An arginine, followed directly by a lysine and a proline, marks the site considered here: two long, positively charged side chains and a nonpolar ring on one short strand. The target is the large ribosomal subunit protein uL23 from Rickettsia rickettsii, and the binder is a nanobody.

Target sequence: MSAYKYYDLIRKPIITEKTTTLSEQNKYAFYVDKFAEKLTLKKAIEEIFKVKVKKVNILNVKGKKKRFKGIIGTQINRKKAIVTLEKDHNIDFAGGIK

Starting nanobody: EVQLVESGGGLVQPGRSLTLSCAASGFTFSDDNMTWYRQAPGKQRELVAFIIGRNTYYADSVKGRFTISRDNAKNSIYLQMNSLRPEDTALYYCAADLFDESSDDGFRRYWGQGTQVTVSS

A model of the two together, with the target as the first chain:
Amino acid sequence: MSAYKYYDLIRKPIITEKTTTLSEQNKYAFYVDKFAEKLTLKKAIEEIFKVKVKKVNILNVKGKKKRFKGIIGTQINRKKAIVTLEKDHNIDFAGGIK
Amino acid sequence: EVQLVESGGGLVQPGRSLTLSCAASGFTFSDDNMTWYRQAPGKQRELVAFIIGRNTYYADSVKGRFTISRDNAKNSIYLQMNSLRPEDTALYYCAADLFDESSDDGFRRYWGQGTQVTVSS
Repeated sequence: MSAYKYYDLIRKPIITEKTTTLSEQNKYAFYVDKFAEKLTLKKAIEEIFKVKVKKVNILNVKGKKKRFKGIIGTQINRKKAIVTLEKDHNIDFAGGIK
Repeated sequence: EVQLVESGGGLVQPGRSLTLSCAASGFTFSDDNMTWYRQAPGKQRELVAFIIGRNTYYADSVKGRFTISRDNAKNSIYLQMNSLRPEDTALYYCAADLFDESSDDGFRRYWGQGTQVTVSS
């Protein structure tokens, strides 16, 4: 793993009705790189978002196979992280440009 | 169908500024990770800056001089480069990490063709 892997570990925030409810509990969900580990994710989130992380939970989500016009699109297992921030820290995922 | 097109590169003198643009088509921006990379001849590609949501990160070599921004209405990201130095000379690429259920880790990275920035007297 090269030194730039911290900022390549966070692929995309997961923004759904359920995960929006998590943000009220200082919890934030992300799709992360398949090589991501708790310690490196903690450092990456703290550096990227300038917050303090209390804990990181990693979930491996089994990929689903999709069929389209007789061709199977193979989905690879995905890695998700639920990041719990320390008190008084938050991450703002504004959808619009100000 | 996804395309990223960089523009704004050129030849400039040290200490001057340039603004790079990356126009995206084939998808609409949301909170996707958008990144600027650069590669000088004979060197490894290096990260310059990225933006995810409203959050930004900069490599130490450019911090305080470069600013990444995003304009979702124009489906574009920008890199404002101030106080340019000869060591900033490189081919600059934008990249997008988009969700793709068929890829190895659930995301596919798309690259632009790059725009050349040359800083010399």

Nothing here has been measured; structures and outcomes alike come from computational prediction. Residues are numbered sequentially along each chain, not by an antibody scheme. The starting nanobody cannot be placed on the target with confidence, and each mutant is made from the best design so far and compared with it.

## Mutant 1

Is binding impaired by Glu101Gln+Asp105Glu+Gly106Trp?

Prediction: Yes, it is impaired. These edits remove a negative charge from the binder's CDR3 loop, lengthen an acidic side chain and replace a flexible glycine with a bulky ring. Neither design has a reliable placement, so contacts cannot explain the decline. The starting design stays.

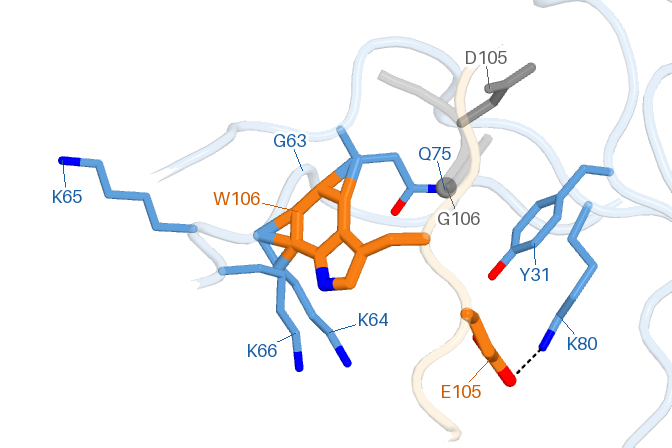
Gly106Trp and Asp105Glu near target Tyr31, Lys64 and Lys66, with the old binder laid onto the new pose; old side chains are gray, new ones orange and target residues blue. These views use one predicted model apiece and draw its polar contacts as dashes; the description keeps to bonds found in a majority of the models.

## Mutant 2

Can the Arg54Phe+Glu101Ser+Asp104Ala mutant out-bind the best design so far?

Prediction: No, it ties. The binder gives up a positive charge in CDR2 and two negative charges in CDR3, yet its position on the target remains uncertain. There are no dependable contacts to interpret, and the edits are dropped.

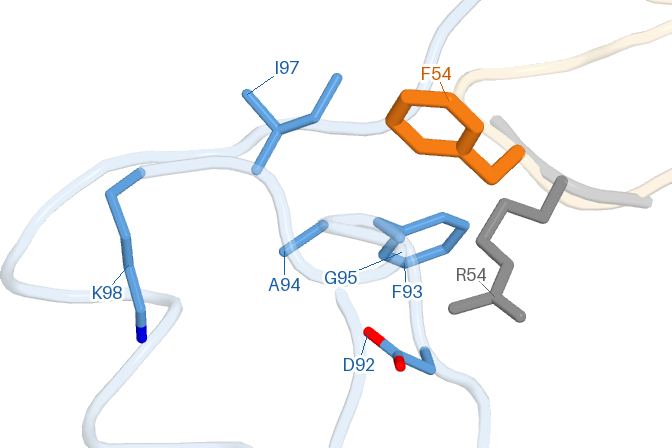
Arg54Phe, with target Asp92, Phe93, Ile97 and Lys98.

## Mutant 3

Tyr57Val+Asp97Met+Glu101Pro: keep or toss, binding-wise?

Prediction: Keep; binding improves, and a credible pose emerges. In CDR2, Val57 rests against target Tyr7 and Ile48, helix residues that suit a compact nonpolar partner. In CDR3, Met97 lies against target Arg11, whose long stem can accept hydrophobic packing, while Pro101 only grazes target Ile76 and may stiffen the loop. No edit can be credited alone, and all three carry forward.

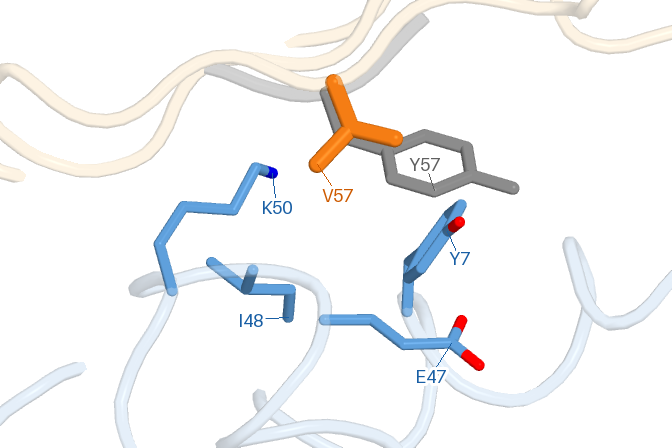
Tyr57Val, with target Tyr7, Glu47, Ile48 and Lys50.

## Mutant 4

In terms of binding, is Asp32Arg+Asn33Leu+Val57Lys an improvement or a regression?

Prediction: A large regression, so it is discarded. Beforehand, Asp32 in CDR1 forms a salt bridge with target Lys12, its neighbour Asn33 hydrogen-bonds to the backbone of target Ile10, and binder Val57 meets target Tyr7 and Ile48. Afterwards, the nanobody has no dependable position. Reversing a charge beside a lysine and putting another charge against a nonpolar patch are both plausible causes.

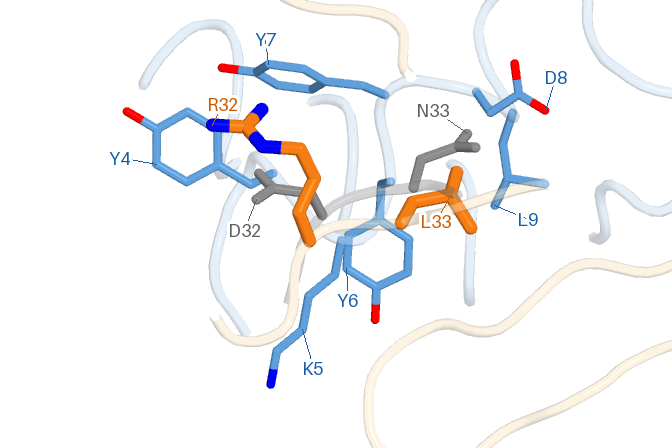
Asn33Leu and Asp32Arg, with the old binder laid onto the new pose and target Tyr4, Tyr7 and Asp8 drawn.

## Mutant 5

Is binding impaired by Gly53Leu?

Prediction: Not at all; it is enhanced. The glycine in CDR2 makes no lasting contact, whereas leucine reaches target Pro13 and Phe93. This edit stands alone, so the gain belongs to it, probably because a branched hydrocarbon now covers two nonpolar rings. Leu53 is kept.

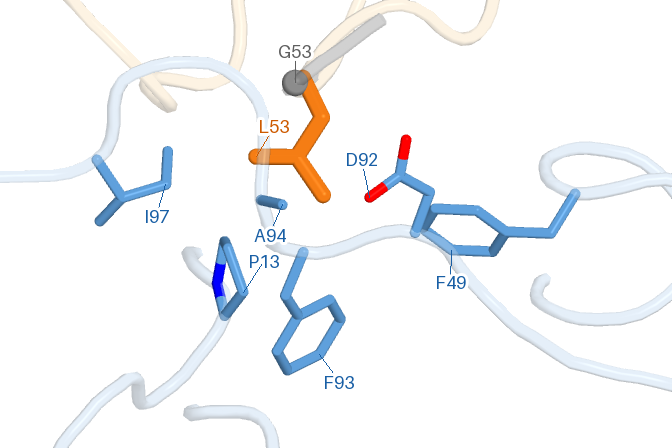
Gly53Leu, with target Pro13, Phe49 and Phe93.

## Mutant 6

Can Phe29Val+Asn33Ile+Phe99Asp out-bind the best design so far?

Prediction: No, it ties, and is not adopted. Position 29 in CDR1 has no steady contact either way. Binder Ile33 trades hydrogen bonds with target Asp8 and the Ile10 backbone for packing against Ile10 and Arg11. In CDR3, Asp99 gives up the phenylalanine's contact with target Ile76 and forms salt bridges with target Lys12 and Arg78. Binder Asp31 and Asp32 lose their own bridges to that lysine, so gains and losses may cancel.

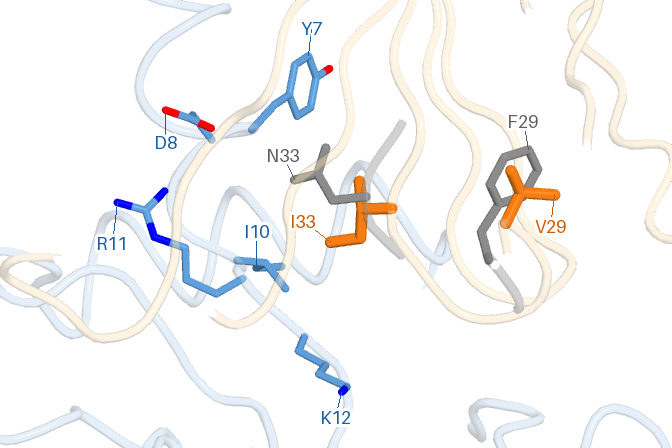
Asn33Ile and Phe29Val, with target Asp8, Ile10, Arg11 and Lys12.

## Mutant 7

Asn33Ile by itself: keep or toss, binding-wise?

Prediction: Either; binding is essentially unaffected. The binder again exchanges hydrogen bonds to target Asp8 and Ile10 for nonpolar contact with Ile10 and Arg11. With some contacts reshuffled elsewhere, this looks like an even trade, and Asn33 stays.

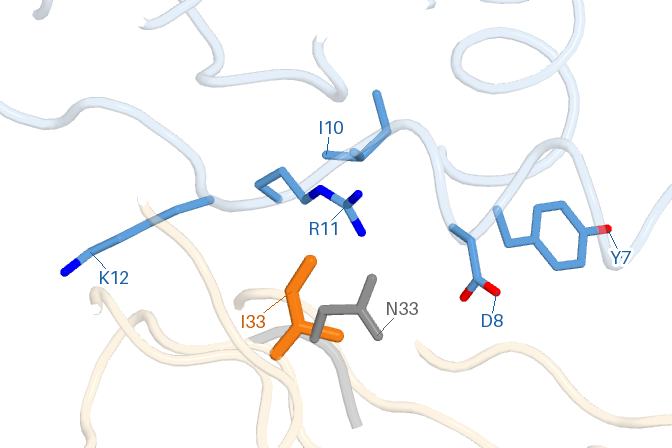
Asn33Ile, with target Tyr7, Asp8, Ile10 and Arg11.

## Mutant 8

For binding, is Asp32Asn+Leu53Gly+Asp104Pro an improvement or a regression over the best design so far?

Prediction: A severe regression. Binder Gly53 cannot reach target Pro13 and Phe93 as leucine does. Binder Asn32 only brushes target Arg11 and Lys12, losing the salt bridge to the latter, and Pro104 in CDR3 touches target Lys34 without pairing with its charge. Undoing the helpful leucine probably contributes, though the lost bridges may matter too. All three edits are rejected.

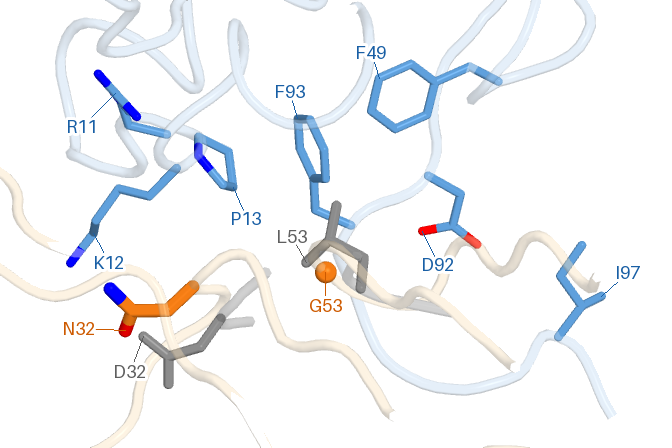
Leu53Gly and Asp32Asn, with target Arg11, Lys12, Pro13 and Phe93.

## Mutant 9

Is binding impaired by Asp32Asn+Phe99Asp+Ser102Tyr?

Prediction: Not at all; it is enhanced, and all three edits carry forward. Binder position 99 again swaps contact with target Ile76 for salt bridges to Lys12 and Arg78, while binder positions 31 and 32 lose theirs to that lysine. Neither Asn32 nor CDR3's Tyr102 holds a steady contact, but binder Arg54 gains a hydrogen bond to the backbone of target Gly95. An acid serving two basic residues is attractive chemistry, yet the same bridges accompany a tie in mutant 6, so they do not explain the gain by themselves.

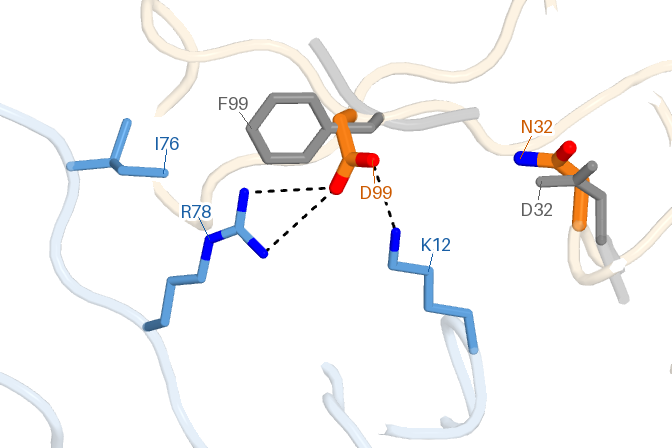
Phe99Asp and Asp32Asn, with target Lys12, Ile76 and Arg78.

## Mutant 10

Can Asn33Leu+Arg54Gln+Asp104Gln out-bind the best design so far?

Prediction: No, it falls short and is set aside. Binder Leu33 touches target Ile10 but cannot make asparagine's hydrogen bond. Binder Gln54 loses arginine's hold on target Gly95 and Gly96, and binder Gln104 abandons the salt bridge with target Lys34 for packing and a backbone hydrogen bond at Ile76. The losses seem to outweigh both the new contacts and any relief of repulsion between binder Arg54 and target Lys98.

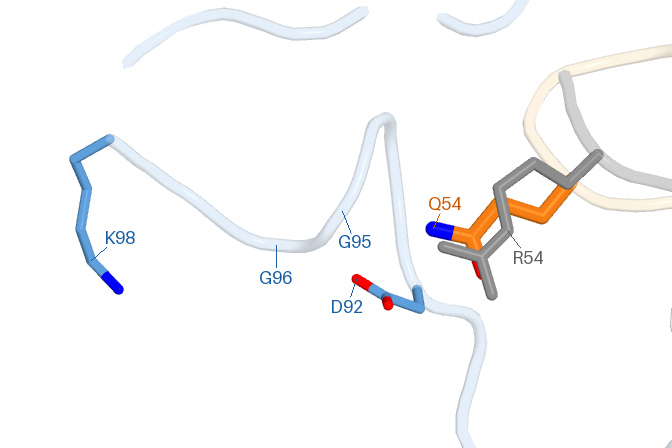
Arg54Gln, with target Asp92, Gly95, Gly96 and Lys98.

## Mutant 11

Arg54Leu+Asn55Met+Arg109His: keep or toss, binding-wise?

Prediction: Toss; binding worsens sharply, and the pose becomes unreliable. Before the edits, binder Arg54 hydrogen-bonds to target Gly95, Asn55 in CDR2 sits against target Ile48 and Phe49, and Arg109 in CDR3 forms a salt bridge with target Asp8. A leucine side chain cannot hydrogen-bond, and histidine is shorter than arginine and mostly neutral, so losing both polar links is a possible cause.

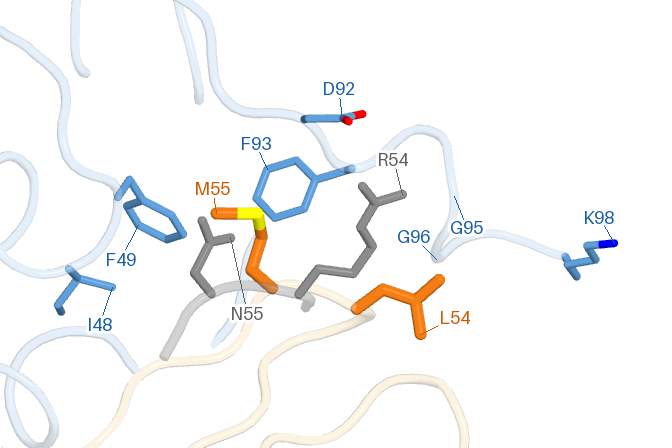
Arg54Leu and Asn55Met, with target Ile48, Phe49, Gly95 and Gly96.

## Mutant 12

In terms of binding, is Asn55Ile+Asp99Gln+Arg109Tyr an improvement or a regression?

Prediction: A large regression, and nothing is kept. Binder Ile55 preserves contact with target Ile48 and Phe49. However, binder Gln99 loses the salt bridges to target Lys12 and Arg78, merely skimming Tyr31 and Arg78, while binder Tyr109 leans on target Tyr7 instead of pairing with Asp8. Neutralizing these two CDR3 charges is the likeliest explanation, though no edit is isolated.

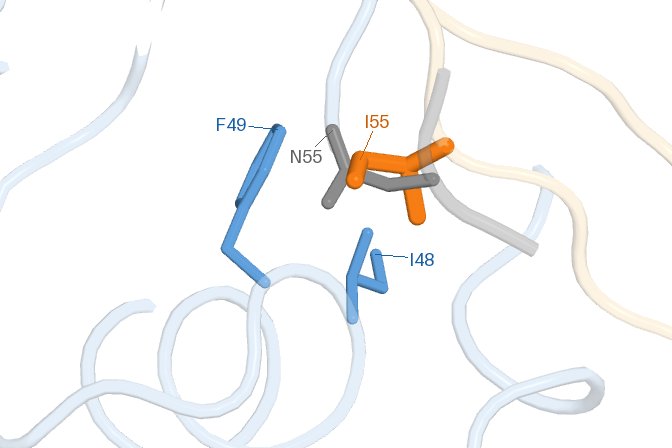
Asn55Ile, with target Ile48 and Phe49.

## Mutant 13

Is binding impaired by Asn33Ile, now that the binder carries Asp99?

Prediction: No, it is preserved. Packing against target Ile10 and Arg11 once more replaces the hydrogen bond to the Ile10 backbone. The pose shifts, and binder Arg54 leaves target Gly95 for a salt bridge with Asp92. Position 33 appears to accept either chemistry, and with no gain the asparagine remains.

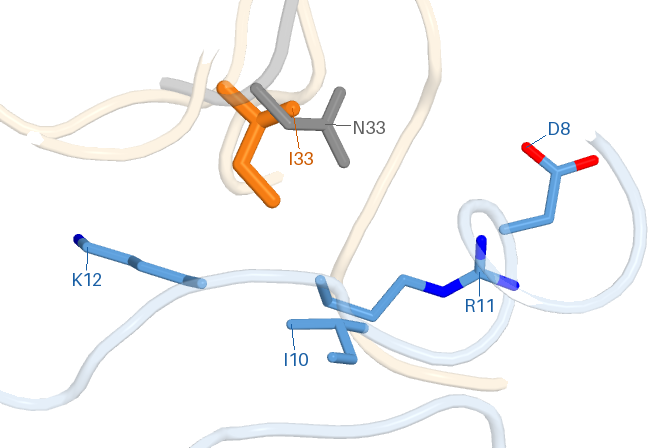
Asn33Ile, with target Asp8, Ile10, Arg11 and Lys12.

## Mutant 14

Can the Asn55Tyr mutant out-bind the best design so far?

Prediction: No, it ties. Where asparagine meets target Ile48 and Phe49, the longer tyrosine meets Phe49 and Ile91 and hydrogen-bonds to the Asp92 backbone. Next door, binder Arg54 loses its hydrogen bond to target Gly95 and its contact with Gly96, which may offset the extra reach. Asn55 stays.

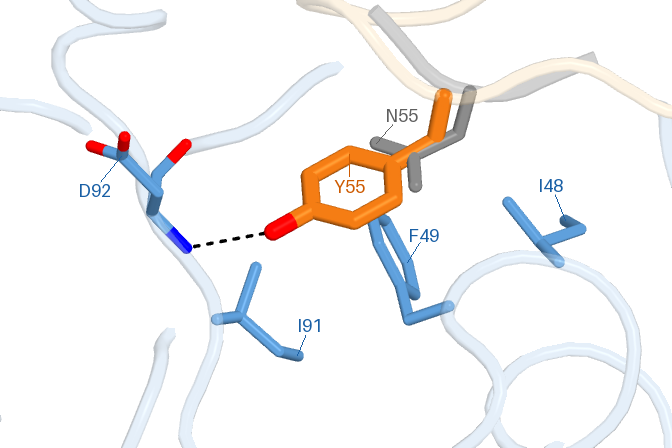
Asn55Tyr, with target Ile48, Phe49, Ile91 and Asp92.

## Mutant 15

Met97Glu: keep or toss, binding-wise?

Prediction: Toss; binding worsens. Methionine lies against target Arg11, and glutamate forms a salt bridge with it instead. The pose shifts, separating binder Asp31 from target Pro13 and binder Arg54 from target Gly95, although other contacts form. A charge must shed water to enter an interface, and here that cost may exceed the reward. An opposite charge is not automatically an arginine's best partner.

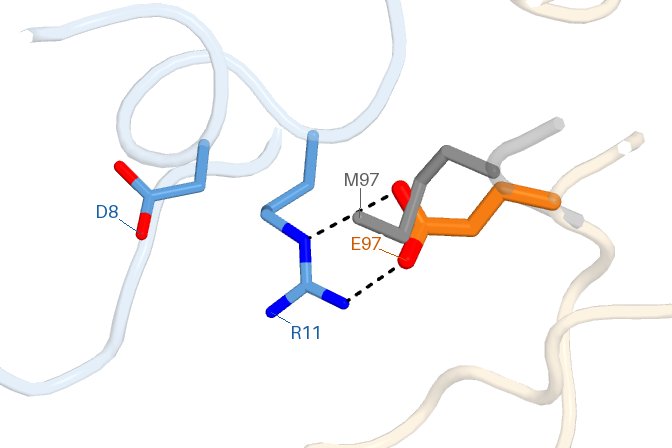
Met97Glu, with target Asp8 and Arg11.

## Mutant 16

For binding, is Phe50Lys+Ile52Tyr+Arg54Gln an improvement or a regression over the best design so far?

Prediction: A steep regression, so these CDR2 edits are dropped. Binder Lys50 keeps contact with target Tyr7 and gains a salt bridge to Asp8, but loses Ile48. Binder Tyr52 retains target Phe49 and picks up Ile10 and Ile48, yet both it and binder Leu53 come away from target Pro13. Binder Gln54 gives up target Gly95 and Gly96 for a faint touch on Ala94. Extra charge and bulk probably disrupt a close nonpolar fit, though the blame cannot be divided.

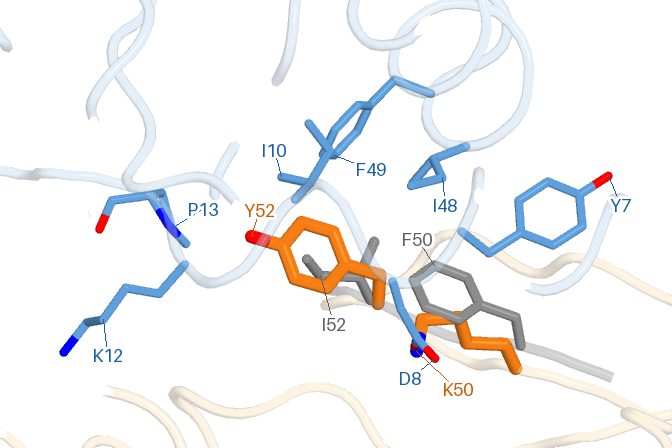
Ile52Tyr and Phe50Lys, with target Tyr7, Asp8, Pro13, Ile48 and Phe49.

## Mutant 17

Is binding impaired by Ser103Gly?

Prediction: No, it is preserved. With or without a side chain, this CDR3 position hardly reaches target Ile76, which suggests that the serine contributes little. A few contacts change elsewhere to no net effect, and Ser103 stays.

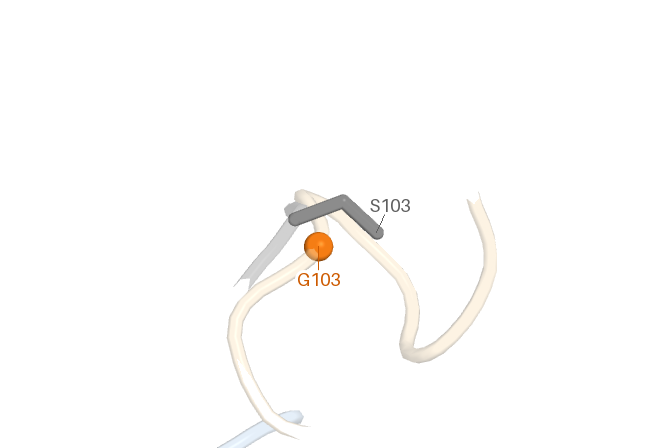
Ser103Gly, with no target residue close enough to be drawn.

## Which design comes out on top?

Mutant 9 is the overall best, carrying Asp32Asn+Gly53Leu+Tyr57Val+Asp97Met+Phe99Asp+Glu101Pro+Ser102Tyr relative to the start. It is predicted to bind far better than the starting nanobody, with moderate confidence in the modelled interface.

Final nanobody: EVQLVESGGGLVQPGRSLTLSCAASGFTFSDNNMTWYRQAPGKQRELVAFIILRNTVYADSVKGRFTISRDNAKNSIYLQMNSLRPEDTALYYCAAMLDDPYSDDGFRRYWGQGTQVTVSS

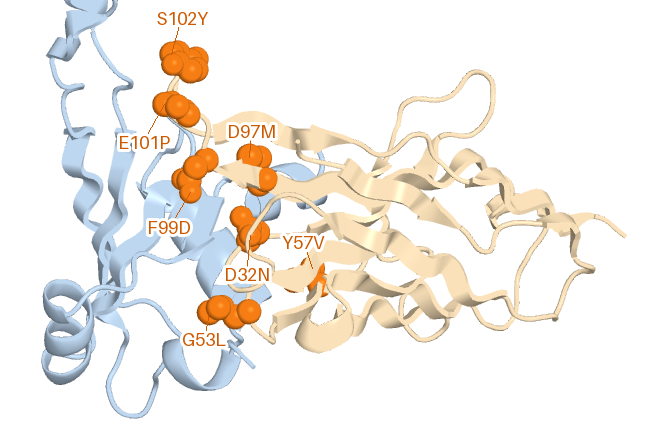
The whole final complex, with the target pale blue, the binder pale orange and the side chains that differ from the start as orange spheres.

## What does this target want from a binder?

The predictions favor a largely nonpolar CDR2. Binder Phe50 and Val57 cover target Tyr7 and Ile48, binder Ile52 meets target Pro13 and Phe49, and binder Leu53 reaches target Pro13, Phe93 and Gly96. That leucine has the clearest support, since it improves the prediction as a lone edit. Beside it, binder Arg54 hydrogen-bonds to the backbone of target Gly95; once the pose is established, every mutant replacing it fares worse, though always with other edits present.

In CDR3, they favor charges matched to particular partners: binder Asp99 with target Lys12 and Arg78, binder Asp104 with target Lys34, binder Asp105 with target Arg11, and binder Arg109 with target Asp8. None of these is tested alone. Packing accompanies them, with binder Met97 against target Arg11 and binder Phe107 against target Arg11, Lys12, Tyr31 and Arg78.

The binder tolerates isoleucine at 33, tyrosine at 55 and glycine at 103 without predicted gain. The predictions disfavor glutamate at 97, along with combinations that put lysine at 50 or 57, strip the side chain from 53, or neutralize the charges at 99, 104 or 109 in the established pose. They favor keeping the nonpolar fit intact over adding a salt bridge at its expense.